# Side-chain swaps in a nanobody against a bacterial cytidylyltransferase

The target was 2-C-methyl-D-erythritol 4-phosphate cytidylyltransferase from Alginatibacterium sediminis.

Target sequence: MTLISFTAVIPAAGIGQRMQSKQAKQYMQLQGKSVLEHTLAVFDTHPLVSEIIVVVSPNDVEFEKMAVQLSTPLKTVLGGDERYDSVLAGLKSLPSHRWVLIHDAARPCLRTSDITRLIDSLEHFKHGAILASKVRDTMKRGDFEARIETTVERNQLWHAQTPQLFKSELLTEAIESALAAGIGLTDEAQAMEFAGYAVGLVEGHDDNLKITRPNDLALAQFYLDNQLGNKHA

Starting nanobody, numbered sequentially along its chain: QVQLVESGGGLVQAEGSLRLSCLVSGDIFSDYSVGWYRQAPGKQREFVARIFPGGNIDYADSVRGRFTISKDNSKKTLYLQMGSLQPEDTAVYYCRLDGYPDYWGQGTQVTVSS

This is the structural model for those sequences.
């Protein structure tokens, strides 16, 4: 029986390195390694991930300085101005017909077991699936004056996470079609939805946070400490 | 049990036409991308045309305007209408379904004589 292998695509051409901070969030230090190093390590340890594509800014001078040492083959690809440009660059660098795990560079607490569960879901979700978490709080839609417009029914509402798992050529076609139609994409699943594909939801863990604010580093530290075995030990 | 069976290959003179068919056994025909690939002797297998599940179509530049891909979901059959054939189109043509896993046909020979 031939095992199917997967490629991780990590868009890391983040805009943050050009904002108030001199350092993009994926290069911030967490337990003596960058956030990006923690993120890459998760895919390096997964037995079905056979390749890692890191998409970097053309102006990125930080990635080479890290001198990453992984067992899984890794290559870099130059990205563009937007997330979807960087995702497309990564997808187009592939030789053909790969299942791809698109994952945020700033999500260092992903569990390898959740990658496995996402992959296993392909028996059920033929066009792909994403990690997600159920909404627990009451949700309100507000107006431009910050008044409550309505309460949104939270049954069947989910927070989207990554990885997002799709066949590379199908995702490429979906992203290009959505962009040609003027759709403002926020994630890869949205392109697949616009193309009319049924995308699966696989419940992930609350500790799969995206680092976006200063307090998130401390929380990520706490989660990594509690997970034990999140590294190559 | 998914099987892909190509037919319609053969010998044709340059500038001629052929129509290839691929019958797919199994309920997954409409769920996945389906397409045609070809392999000339001593060369790597190359993409020819595909239909995505949503209906959009993609062609290799070398065949655009000369070949037409279509499918019939009710008959679970993929077609390739090949026109203006040239000796360079000589190859074994394979039907492919991009699933989980991927499926390939055994191929059908197309030979274009000058």
């Amino acid at each position: 029986m031939t095992l199917i292998s997967f490629t991780a695509v990590i868009p890391a051409a983040g805009i943050g390195q050009r904002m108030q901070s001199k350092q993009a969030k994926q290069y911030m230090q967490l337990q003596g390694k960058s956030v990006l190093e923690h993120t890459l390590a998760v895919f390096d340890t997964h037995p079905l991930v056979s390749e890692i594509i890191v998409v970097v800014s053309p102006n990125d001078v930080e990635f080479e300085k890290m001198a990453v040492q992984l067992s899984t083959p890794l290559k870099t690809v130059l990205g563009g101005d937007e997330r979807y440009d960087s995702v497309l660059a990564g997808l187009k660098s592939l030789p053909s017909h790969r299942w791809v795990l698109i994952h945020d560079a700033a999500r260092p607490c992903l569990r390898t077991s959740d990658i496995t569960r996402l992959i296993d879901s392909l028996e059920h979700f033929k066009h792909g699936a994403i990690l997600a978490s159920k909404v627990r709080d009451t949700m309100k839609r507000g107006d431009f004056e910050a008044r409550i417009e309505t309460t949104v029914e939270r049954n069947q509402l989910w927070h989207a996470q990554t990885p997002q798992l799709f066949k590379s050529e199908l995702l490429t076609e979906a992203i290009e079609s959505a962009l040609a139609a003027g759709i403002g994409l926020t994630d890869e699943a949205q392109a697949m939805e616009f193309a009319g594909y049924a995308v699966g939801l696989v419940e992930g863990h609350d500790d799969n946070l995206k680092i976006t604010r200063p307090n998130d580093l401390a929380l990520a530290q706490f989660y990594l400490d509690n997970q034990l075995g999140n590294k190559h030990a | 049990q998914v099987q892909l069976v190509e037919s319609g290959g053969g010998l044709v003179q340059a500038e001629g036409s052929l129509r290839l068919s691929c019958l797919v056994s199994g309920d997954i025909f409409s769920d996945y991308s389906v397409g045609w690939y070809r392999q000339a002797p001593g060369k790597q297998r190359e993409f020819v045309a595909r239909i995505f599940p949503g209906g959009n179509i993609d062609y290799a530049d070398s065949v655009r305007g000369r070949f037409t891909i279509s499918k019939d979901n009710s008959k679970k059959t993929l077609y390739l209408q090949m026109g203006s054939l040239q000796p360079e189109d000589t190859a074994v043509y394979y039907c492919r379904l991009d699933g989980y896993p991927d499926y390939w046909g055994q191929g059908t020979q197309v030979t274009v004589s000058s």

All structures and binding outcomes described here were computed predictions, not measurements.

## Step 1: R96N

The binder's R96, in CDR3, lay against target H97 and close to the positive target K167. The predicted effect of R96N on binding was favorable. The asparagine only grazed H97, while binder D102 and W104 settled against that histidine. Removing a positive charge probably relieved repulsion from K167, and the shorter side chain may have made room for its neighbors. The swap was kept.

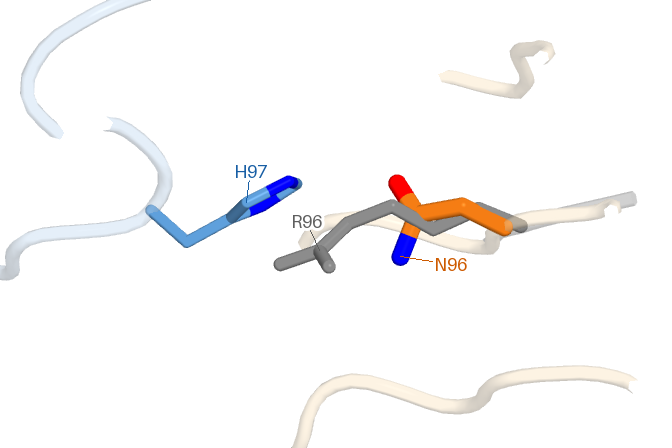
R96N beside target H97, with the old side chain in gray, the new one in orange and the target in blue. These views use one predicted model apiece and draw its polar contacts as dashes; only those that persist from model to model count as bonds in the text.

## Step 2: Y32L

In CDR1, Y32 had no consistent target contact at this stage. Carrying Y32L, the binder was predicted to interact more weakly than the best design so far. Leucine just brushed target K126, and binder D102 gained a hydrogen bond to target H97. These contacts did not explain the decline. Tyrosine stayed.

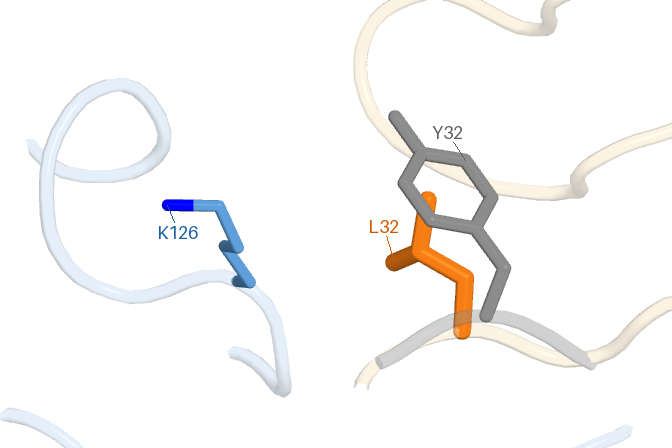
Y32L beside target K126.

## Step 3: F52H

F52, in CDR2, rested on target E169, L170 and E173. The F52H variant's predicted affinity increased. Histidine lay against target E173 and Y197 and hydrogen-bonded to both. Binder S33 also engaged target L170 and Y197, although binder D31, R50 and P53 lost contacts. The site appeared to suit a compact ring with polar nitrogens, which phenylalanine lacks. H52 was carried forward.

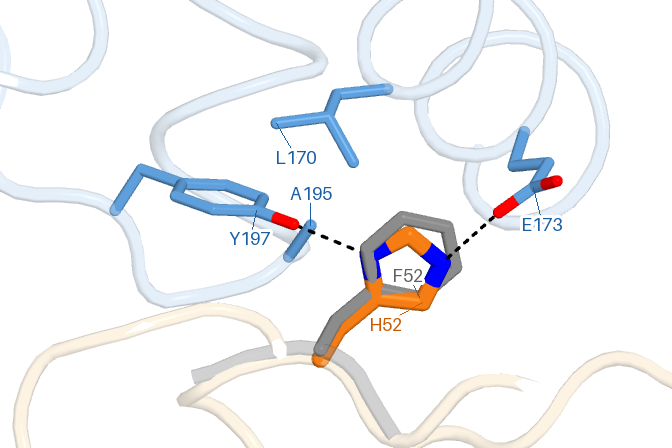
F52H among target L170, E173, A195 and Y197, with the old binder laid onto the new pose.

## Step 4: R50E

R50, in CDR2, touched target L170 and formed a salt bridge with target E173. The computed effect of R50E on binding was strongly unfavorable. The binder could no longer be placed reliably on the target, probably because reversing the charge turned attraction to E173 into repulsion. Arginine was retained.

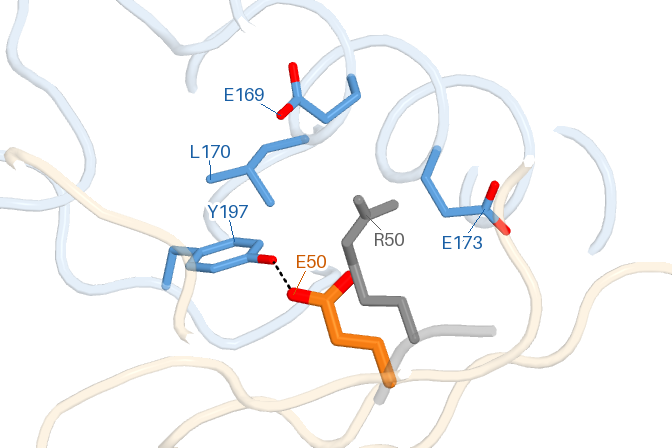
R50E with target E169, L170, E173 and Y197.

## Step 5: S33A

S33, in CDR1, contacted target L170 and Y197 and hydrogen-bonded to the latter. With S33A, the modelled interaction was stronger than that of the best design so far. Alanine gave up the hydrogen bond but still touched both residues. A small nonpolar group may have suited this leucine and aromatic ring better than a hydroxyl, which is costly to remove from water. A33 joined N96 and H52 in the design.

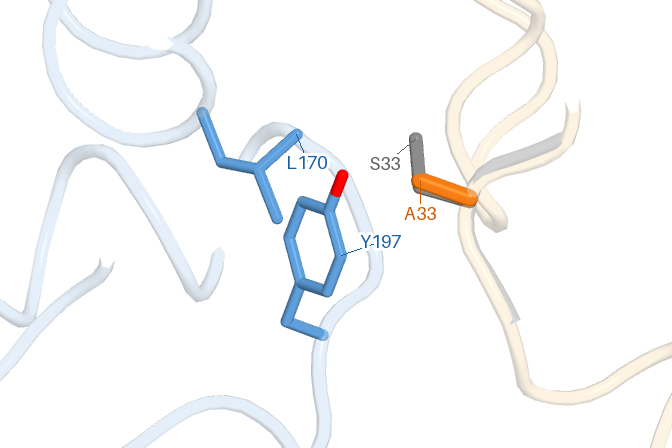
S33A against target L170 and Y197.

## Step 6: Y32K and D102G

Binder Y32 now leaned on target K126 and H127, while D102, in CDR3, hydrogen-bonded to target H97 and paired with the charge of target K167. With Y32K and D102G together, predicted affinity fell sharply, and no dependable bound arrangement emerged. Lysine may have been repelled by K126, and glycine could not make the aspartate's side-chain bonds, but the two effects could not be separated. Neither swap was kept.

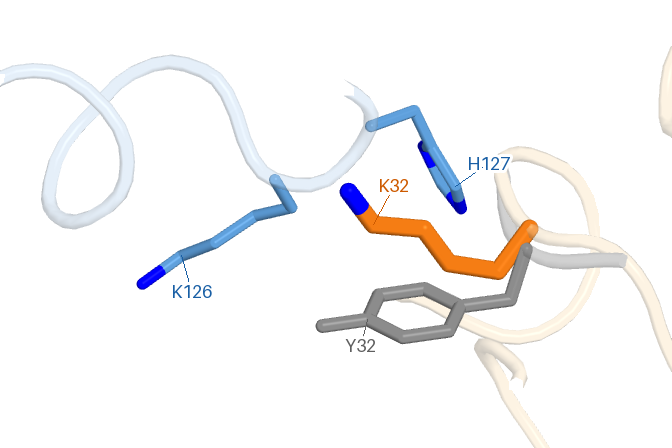
Y32K near target K126 and H127, with the variant laid onto the earlier design's pose.

## Step 7: H52Y

Binder H52 sat against target L170, E173 and Y197, hydrogen-bonding to the last two. H52Y had a very unfavorable effect on predicted binding. Tyrosine still touched L170 and E173 but made neither hydrogen bond. Binder R50 lost its salt bridge, and binder Y32 and A33 lost some packing. Like phenylalanine, the larger ring apparently could not reproduce histidine's polar geometry. H52 remained.

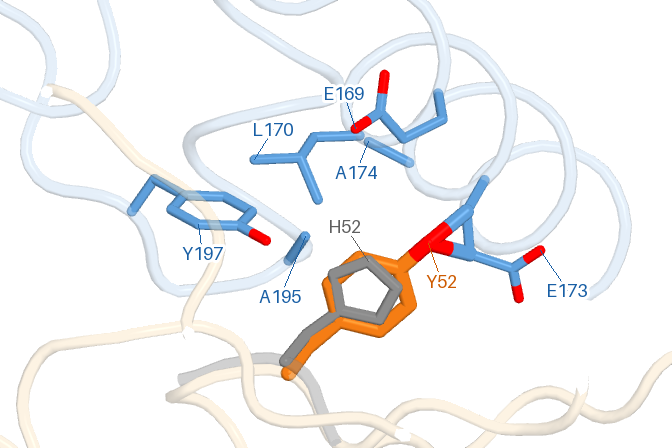
H52Y among target E169, L170, E173, A174, A195 and Y197.

## Step 8: G54F

G54, in CDR2, shared a backbone hydrogen bond with target A195. Carrying G54F, the binder was expected to bind far more weakly than the best design so far. The backbone bond moved to target G196, and the ring lay across target G196, Y197 and A198. Binder A33 and N56 gained hydrogen bonds, but binder H52 lost its bond to target E173, and some CDR1 packing disappeared. The added bulk probably shifted the loop out of a better fit. The swap was dropped.

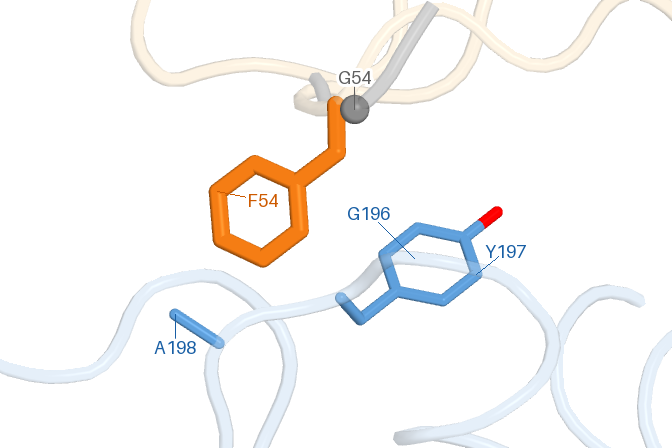
G54F with target G196, Y197 and A198, with the old binder laid onto the new pose.

## Step 9: G54H

The same glycine, bonded to the backbone of target A195, was next swapped for histidine. The G54H variant's computed affinity decreased greatly. Histidine touched target A195 and G196 without the backbone bond, and target E173 lost both its salt bridge to binder R50 and its hydrogen bond to binder H52. Together with G54F, this suggested that there was little room for a ring, polar or not. Glycine stayed.

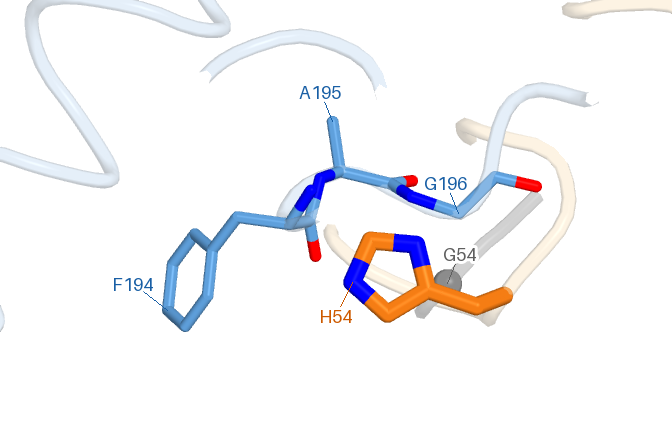
G54H beside target F194, A195 and G196.

## Step 10: Y100N

Y100, in CDR3, nestled against target I4, W99, L122 and K126, sharing a backbone hydrogen bond with K126. The predicted effect of Y100N on binding was strongly unfavorable. Asparagine kept that bond and added one to the L122 backbone, but no longer reached I4, and binder D102 lost its hydrogen bond to target H97. A small amide seemed a poor substitute for a broad ring on this largely nonpolar patch. Y100 was retained.

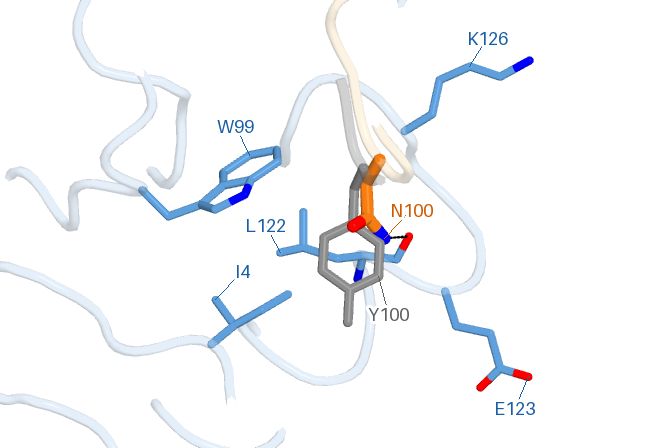
Y100N among target I4, W99, L122, E123 and K126.

## Step 11: G99D

The backbone of binder G99, in CDR3, hydrogen-bonded to target K167. With G99D, the modelled interaction was much weaker than that of the best design so far, and the binder's position became uncertain. Although aspartate can pair with lysine, the loop may have needed glycine's small size or backbone freedom. The swap was discarded.

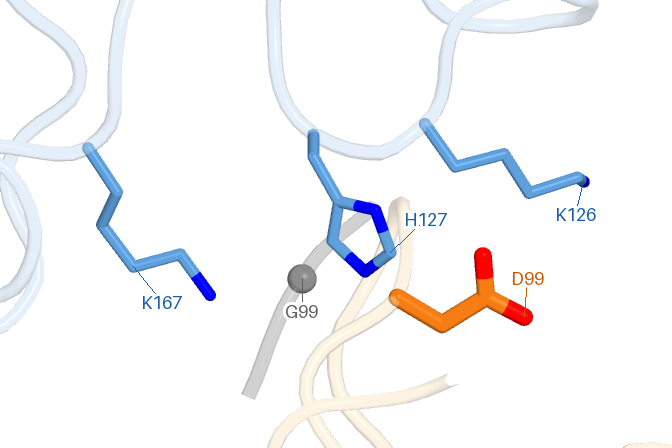
G99D with target K126, H127 and K167.

## Step 12: Y100I and D102Y

Binder Y100 covered the patch around target W99 and L122, while binder D102 bonded to target H97 and K167. Predicted affinity dropped steeply for the variant combining Y100I and D102Y. The binder adopted a different pose, with its I100 making no lasting contact and its Y102 lying on target F63 and E64. Changing both CDR3 anchors probably undermined the earlier arrangement, though neither swap could be blamed alone. Both were set aside.

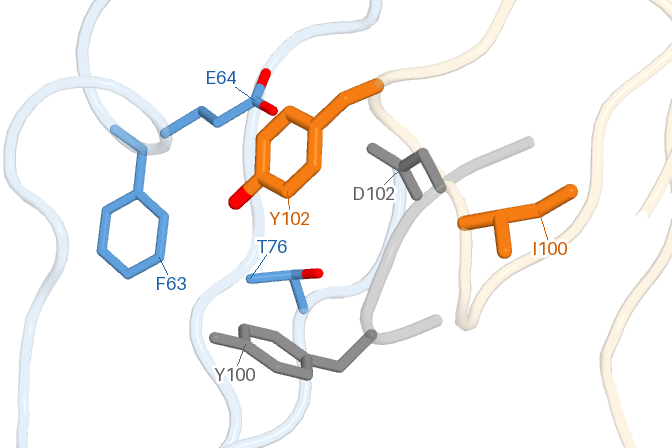
D102Y and Y100I with target F63, E64 and T76, with the old binder laid onto the new pose.

## Step 13: R50N

Binder R50 still touched target L170 and formed its salt bridge with target E173. R50N was computed to be highly unfavorable for binding. Asparagine hydrogen-bonded to E173 but did not reach L170. Binder Y32 and A33 lost contacts, and binder D98 came against target E169, another acid. As with R50E, the likely cost was the loss of a long, positive side chain beside an acidic helix. R50 stayed.

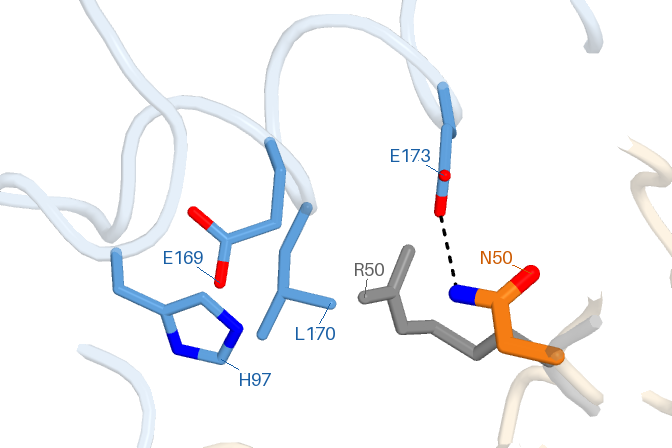
R50N with target H97, E169, L170 and E173.

## Step 14: A33L

Binder A33 fitted against target L170 and Y197. Carrying A33L, the binder was predicted to hold the target far more weakly than the best design so far. Leucine touched only L170, binder H52 parted from target E173, and binder Y32 left target H127. The space that accommodated serine and alanine was probably too tight for leucine. Alanine was retained.

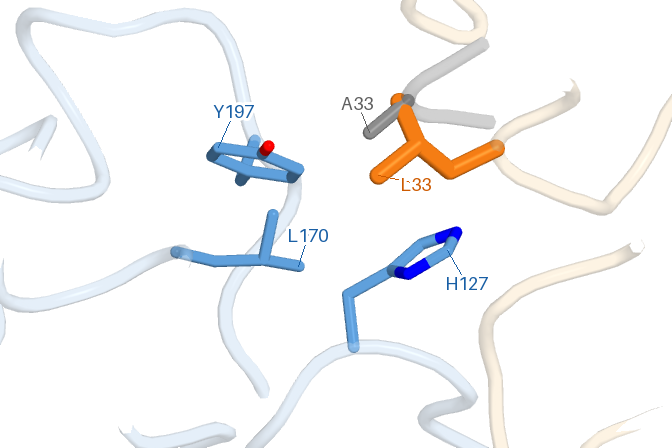
A33L near target H127, L170 and Y197.

## Step 15: D31T and D58N

D31, in CDR1, only skimmed target H127, while D58, in CDR2, lay against the similarly charged target E173. With D31T and D58N together, predicted affinity increased. Threonine remained marginal, asparagine kept the contact with E173, and binder D98 gained packing against target K167. Relief of repulsion at position 58 was a plausible reason, but neither swap was tested alone. Both were kept.

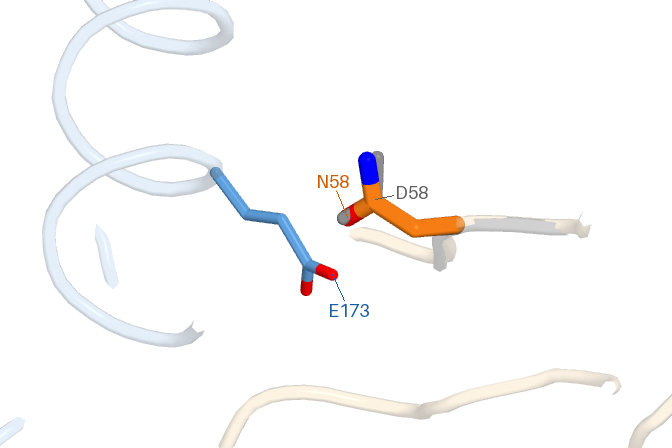
D58N beside target E173.

## Step 16: Y100V

Binder Y100 now contacted target I4, W99, L122, E123 and K126. The modelled effect of Y100V on binding was unfavorable. Valine preserved the backbone bond to K126 but fell short of I4 and E123. Target H97 also lost its hydrogen bond to binder D102 and its contact with binder W104. As with asparagine, the side chain seemed too short to span the patch. Tyrosine stayed.

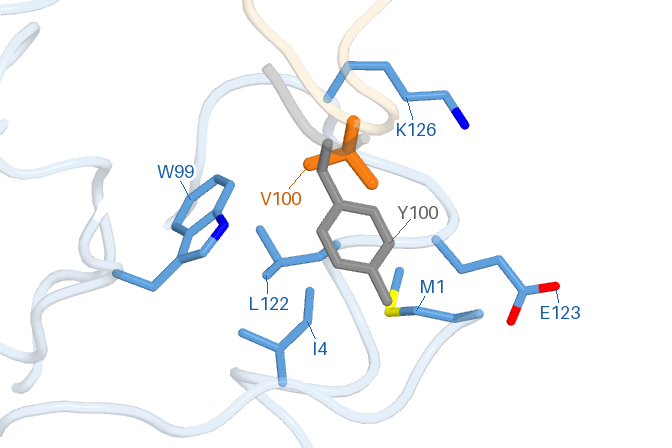
Y100V among target M1, I4, W99, L122, E123 and K126.

## The design with D31T, S33A, F52H, D58N and R96N

The best design overall came from step 15, and its predicted binding was far better than that of the starting nanobody.

Final sequence: QVQLVESGGGLVQAEGSLRLSCLVSGDIFSTYAVGWYRQAPGKQREFVARIHPGGNINYADSVRGRFTISKDNSKKTLYLQMGSLQPEDTAVYYCNLDGYPDYWGQGTQVTVSS

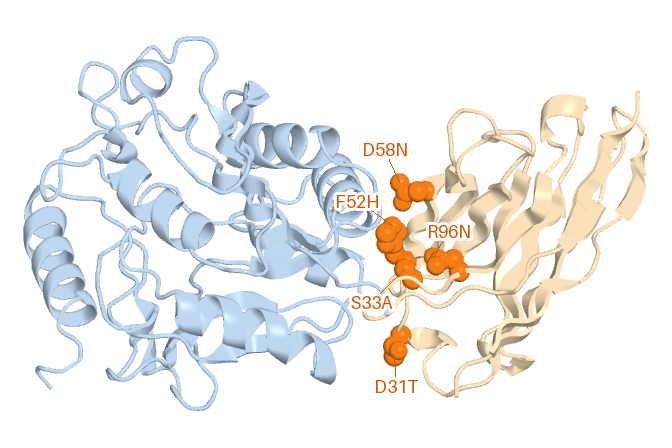
The whole final complex, with the target in pale blue, the binder in pale orange and the side chains that differ from the start as orange spheres.

## What the predictions favored

Around target L170, E173 and Y197, the predictions favored a long, positive arginine at binder position 50, a compact hydrogen-bonding histidine at 52 and a small nonpolar alanine at 33. Glycine at 54 allowed a backbone bond to target A195. A neutral asparagine at 58 was also favored, though only tested alongside D31T.

In CDR3, they favored a broad tyrosine at 100 to cover target I4, W99 and L122. Near target H97 and K167, they preferred glycine at binder position 99 and neutral asparagine over arginine at 96. Binder D102 bonded to both of those target residues, although its contribution was never isolated. In CDR1, tyrosine was preferred to leucine at 32.

The swaps to avoid were those that added bulk at binder positions 33, 52 or 54, removed the positive charge at 50, put aspartate at 99 or shortened the side chain at 100. New contacts at a swapped residue did not ensure better predicted binding when its neighbors lost theirs.